The starting design was a 78-residue minibinder that laid three helices against an ESAT-6-like protein from Clostridiaceae.

Target sequence: MEGQLKVTPQDLISTSSDFRGKGNSVQSLTQEMLSLVAGLSGSWEGDASGAYTKKFADLSGDITKINNKIKEHVEDLQEMARQYQTAEDANTEAHNAMSSTYID

Starting binder: DDLADLINENEEFIDEARKLAKKYKKKKGPDAKLIKALNKIAKKLKSIIKDDEIKKLYKEEEKLKKKFKKAKKKKKKR

Co-folded model of the target and the binder:
């Protein structure tokens, strides 16, 4: 049992950072892909160039949706980390108050 | 989850983009350079989206959500 199913803020932040890294990579690659497609639109096979351009515009929209969903996961994990840290701080304050002895 | 669904929906589309880039790979001149670069980028996108890098993070997130939910209930129970 993983320490009574404990979760740490570090676990949540680490996972959110990994998601953010993947989101950044997806966004960067998508922008590079769109730039290449724009360069091809005048050089592509004539009959197919319009349909191909539309397919890449649709891809760009779908990749934007993927990136937005990745951002949602990052924000969810960060919010969970904030809530866990707040609860952990409250438990520490209660623990200190309870374990405090009036020696002085 | 919504991210996993979007990844699956776009896997087919990314594969289509790779097929088109591969179809024009043998052309020479400036178009050949751009098509080769496009195929390389589509392969990298497929690796990120399809080849379990994000799916692993999604599964890890699900585990963390369950642990967080249980920790929150355990705190409230006391």

Binder helix 1 ran along the target from Y52 to H73, helix 2 covered a largely hydrophobic strip from target V26 to L40, and helix 3 reached both target V7 to K22 and H73 to Y84. All structures and effects described here were computed, not measured in the lab. Each mutant was built on and compared with the parent sequence, meaning the best design up to that point.

Mutant 1 combined N10T, I41T and L64Y. Binder N10 had touched target D62 and I66, I41 the strip from L29 to L36, and L64 the patch from V7 to T15. Predicted affinity increased, and this became the parent sequence. T41 added a hydrogen bond to target E32, Y64 kept the leucine's partners, and T10 only grazed I66. The new bond or the larger ring may have helped, but neither was tested alone.

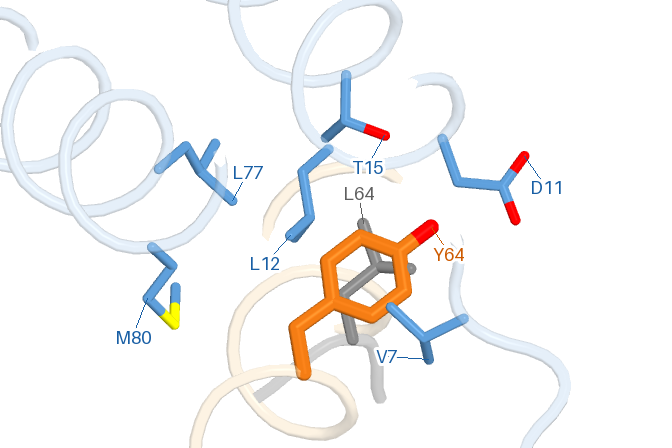
L64Y near target V7, D11, L12 and T15, with the old side chain gray, the new one orange and target residues blue. Dashes in these pictures mark polar contacts in a single prediction; the text follows the consensus of the predictions, so the two can differ.

Mutant 2 carried K27E, E61R and F68Y. Binder K27, in a loop, had no steady partner, E61 hydrogen-bonded to target H73 and touched L77, and F68 lay against M80, Q83 and Y84. Predicted affinity decreased. R61 formed a salt bridge with target D76 but left H73 and L77, while Y68 kept only Y84. The charge pair probably did not repay the lost packing.

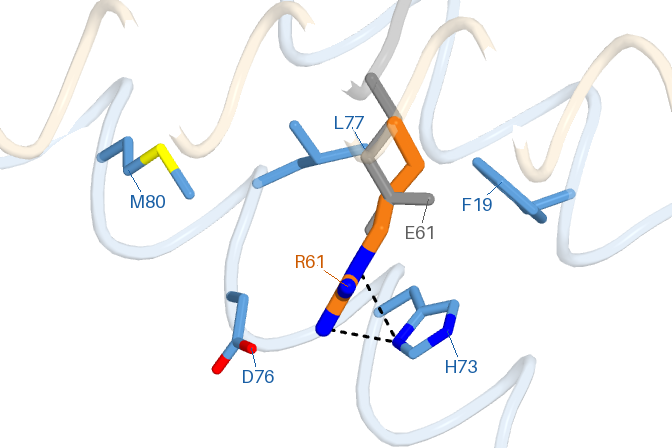
E61R beside target H73, D76 and L77.

In mutant 3 the changes were T10Y, T41F, L45S and I48S. Binder T10 had grazed target I66, and the other three covered the stretch from S25 to M33. There was a large decrease in predicted affinity, and the binder could not be placed reliably. Two serines plausibly stripped helix 2 of needed hydrophobic surface.

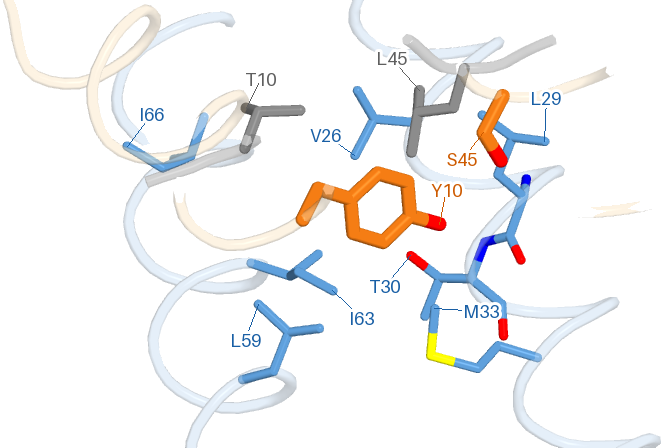
T10Y and L45S with target V26, L29, I63 and I66.

Mutant 4 brought D5E, F13M, Y24E and L34M. Of these binder residues, only L34 had been well packed, against target G39 and L40. Predicted affinity went down. With no dependable pose, the contacts could not say why.

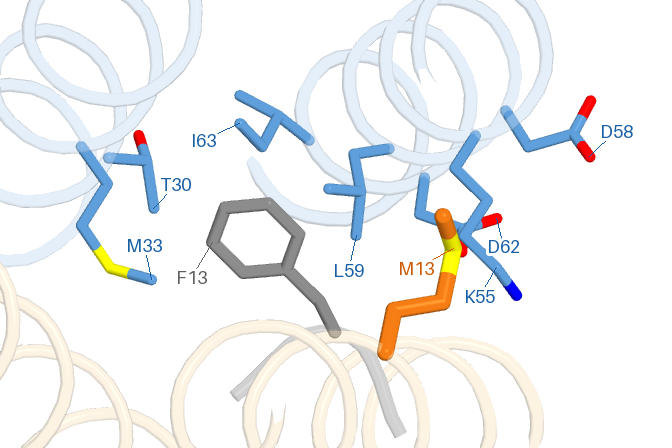
F13M, laid onto the parent's pose, near target D58, L59 and D62.

F13M returned in mutant 5 with L20N, A42V and L57K. Binder F13 and A42 had made only glancing contact, whereas L20 met target W44 and Y52, and L57 met T15, D18 and F19. Predicted affinity decreased sharply, leaving the placement uncertain. Polar replacements for two leucines that faced aromatic rings were a likely cause.

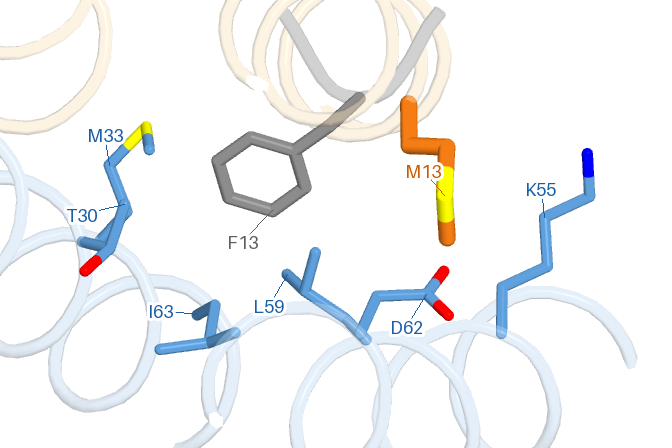
F13M among target M33, L59, D62 and I63.

Mutant 6 tried L6V, T10Y, K65E and F68Y. Binder L6 and T10 had touched target I66, binder K65 paired with D76, and F68 covered M80, Q83 and Y84. The result was a decrease in predicted affinity. Y10 gained hydrogen bonds to target T30 and N67, but E65 lost the salt bridge and Y68 lost Y84, so the damage on helix 3 may have outweighed the gain.

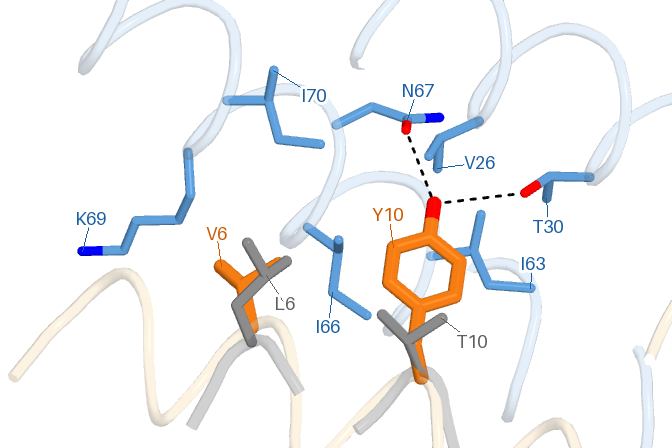
T10Y and L6V near target T30, I66, N67 and K69.

Mutant 7 had D5H, L6M, I48W and Y58N. Binder D5 had no steady contact, while L6, I48 and Y58 rested on target I66, S25 and H73, respectively. Predicted affinity fell steeply, and no clear binding mode emerged. Tryptophan may have been too bulky, or the ring at 58 may have been missed.

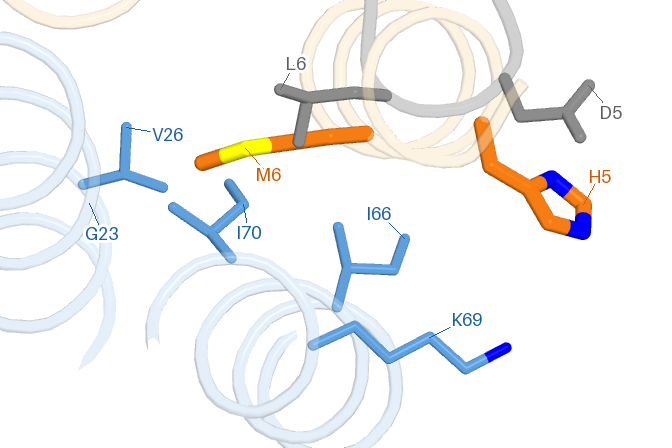
L6M and D5H by target I66, K69 and I70.

Y24I, L38N and I48Y made up mutant 8. Binder Y24 had brushed target W44 and A48, L38 sat against M33, L36 and V37, and I48 touched S25. Predicted affinity decreased, even though I24 and Y48 picked up contacts and N38 hydrogen-bonded to target Y52. Burying an amide among hydrophobic residues costs it its water partners, which might explain the loss.

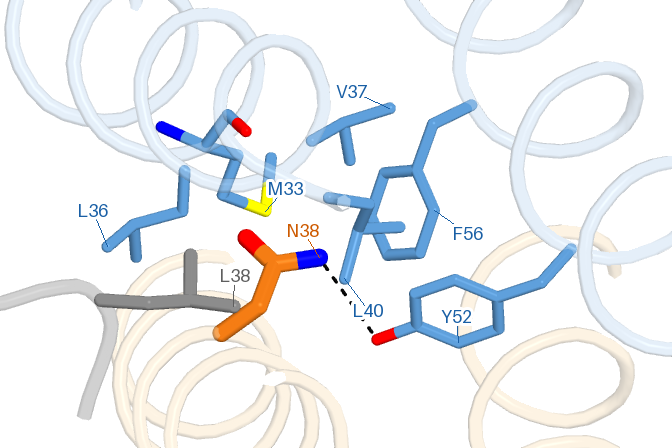
L38N with target M33, L36, Y52 and F56.

Mutant 9 contained T41S, I54T and L57A. Binder T41 had contacted target L29, E32 and M33, I54 lay on K22, and L57 on T15, D18 and F19. Predicted affinity dropped. S41 kept the E32 hydrogen bond but lost L29, and T54 and A57 hardly reached the target, suggesting that the shorter side chains left gaps.

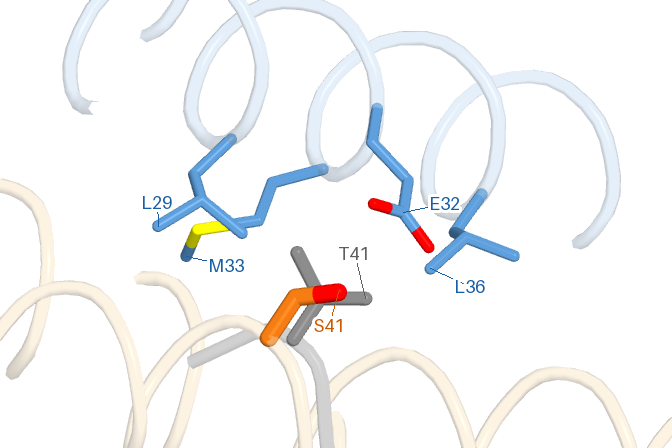
T41S next to target L29, E32 and M33.

Mutant 10 introduced L38Y, E53H, E60Q and F68Q. Binder L38 and F68 had occupied the patches around target M33 and M80, E53 formed a salt bridge with K22, and E60 hydrogen-bonded to T15. A large decrease in predicted affinity followed. The pose was unreliable, perhaps because both hydrophobic anchors were disturbed together.

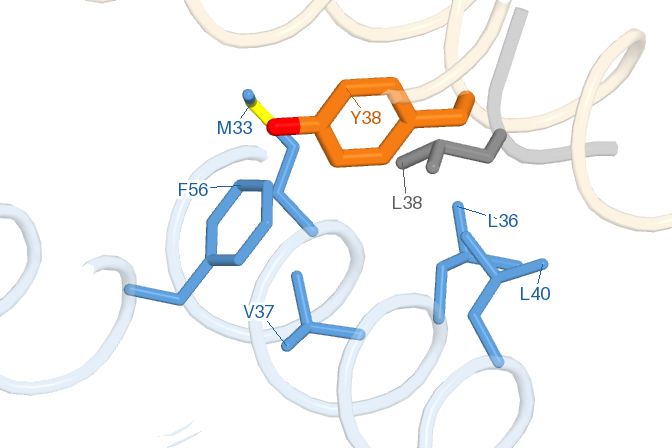
L38Y among target M33, L36, V37 and F56.

Mutant 11 combined F13M, K23E and E61F. Binder F13 had skimmed target L59 and D62, K23 had no steady partner, and E61 touched H73 and L77 while sitting near the like-charged D76. Predicted affinity increased, and all three changes were carried forward. M13 packed against target D58, L59 and D62, and F61 against F19, H73, D76, L77 and M80. Since arginine at 61 had also removed the repulsion, the ring's packing seemed the likelier benefit.

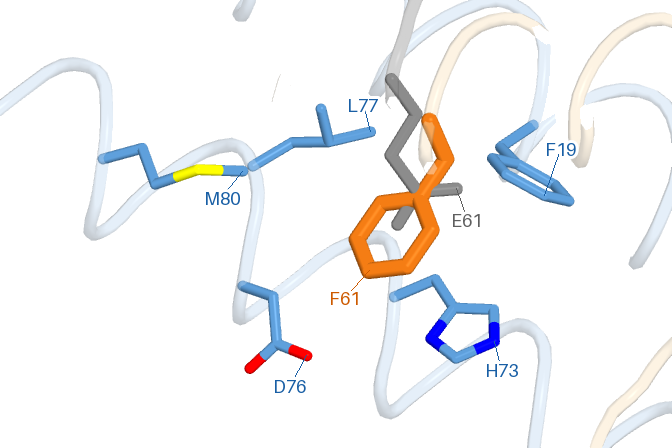
E61F with target F19, H73, D76, L77 and M80.

In mutant 12, T10H, A37M, T41K and F68V replaced binder residues that had rested on target I66, on L36, around E32 and around M80, respectively. Predicted affinity decreased greatly, with no trustworthy pose. Lysine might have paired with target E32, but crowding on helix 2 or losing the ring at 68 may have mattered more.

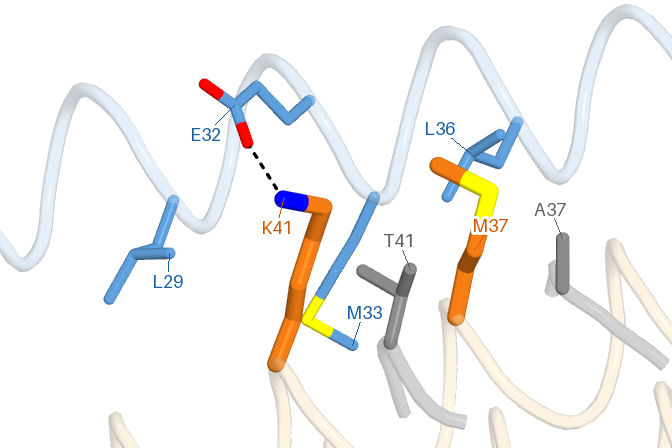
T41K and A37M beside target L29, E32, M33 and L36.

Mutant 13 carried D31N, L38D, F61P and F68S. Binder D31 had hydrogen-bonded to target S43, L38 nestled among residues including M33, L36 and F56, and the phenylalanines covered H73 to Y84. Predicted affinity plunged. P61 lost steady contact, S68 only grazed target V7, and D38 put a charge beside L36 and F56. Any of these could have hurt, as could proline's tendency to break helices.

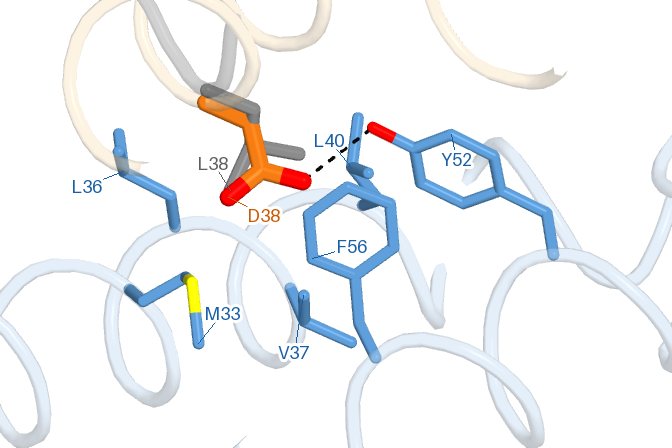
L38D near target L36, Y52 and F56.

Mutant 14 tested Y24I, K44L, I54R and F68A. Binder Y24 had touched target W44 and A48, K44 met L29, I54 met K22 and I70, and F68 held the M80 patch. The decrease in predicted affinity was large. The binder adopted a different pose, with R54 against target T15, F19 and L77 and A68 without a steady partner, so the original register had apparently lost support.

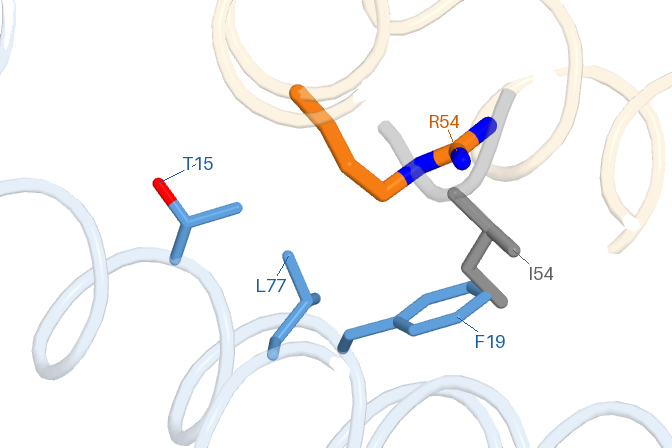
I54R with target T15, F19 and L77, the old binder laid onto the new pose.

Mutant 15 made the changes I7L, A17D and I54F. Binder I7 had just reached target I66, A17 touched F56, and I54 lay on K22 and I70. Predicted affinity rose, giving a new parent sequence. L7 settled against target I66, D17 hydrogen-bonded to Y52, and F54 added F19 to its partners. Better hydrophobic filling at 7 and 54 was a plausible reason.

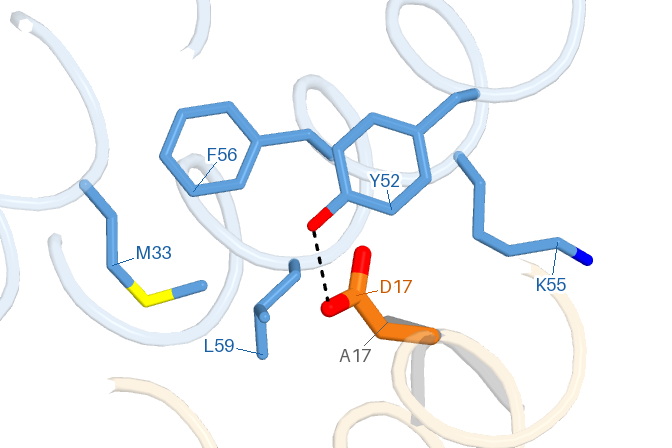
A17D by target Y52, K55, F56 and L59.

Mutant 16 combined D1Q, D17A, L34I and L45I. Binder D1 had a backbone hydrogen bond to target K69, D17 bonded to Y52, L34 touched G39 and L40, and L45 touched V26, L29 and I63. Predicted affinity increased, and the changes were kept. Q1 retained its bond, A17 met target K55 and F56, I34 added L36, and I45 gave up V26. Target Y52 gained backbone hydrogen bonds with binder L20 and Y24, which suggested that the aspartate had been dispensable.

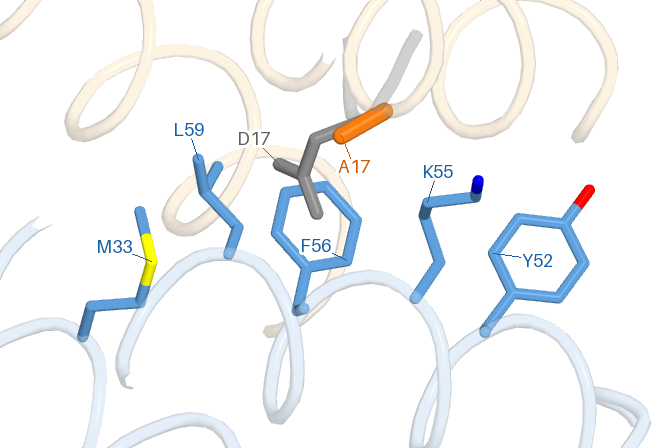
D17A by target Y52, K55, F56 and L59.

Mutant 16 was the best design overall, with a confidently modelled interface and predicted affinity far above that of the start.

Final binder: QDLADLLNETEEMIDEARKLAKEYKKKKGPDAKIIKALNKTAKKIKSIIKDDEFKKLYKEFEKYKKKFKKAKKKKKKR

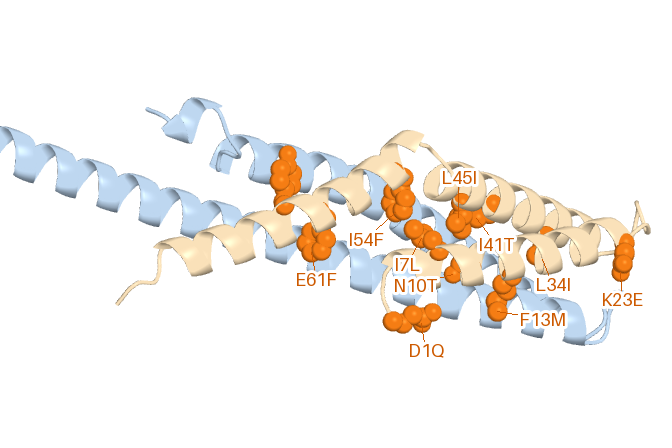
The whole final complex, with the target pale blue, the binder pale orange and side chains that differ from the start as orange spheres.

For this target, the predictions favored an aromatic face on binder helix 3: F54 against target F19 and I70, F61 against H73 and L77, Y64 against V7 and L12, and F68 against M80 and Y84. On helix 2 they favored medium aliphatic side chains at 34, 38, 45 and 48, and on helix 1 hydrophobic ones at 3, 6, 7, 13 and 20. Polar binder residues fitted where they had partners, as T41 did with target E32, E53 with K22, and K65 with D76.

Changes always came in groups, so no single position's role was proven. Still, every mutant that replaced binder L38, I48, L57 or F68 lowered predicted affinity. The predictions favored keeping those four, and avoiding charged, polar or much smaller side chains in their place, even when the swap offered a new hydrogen bond.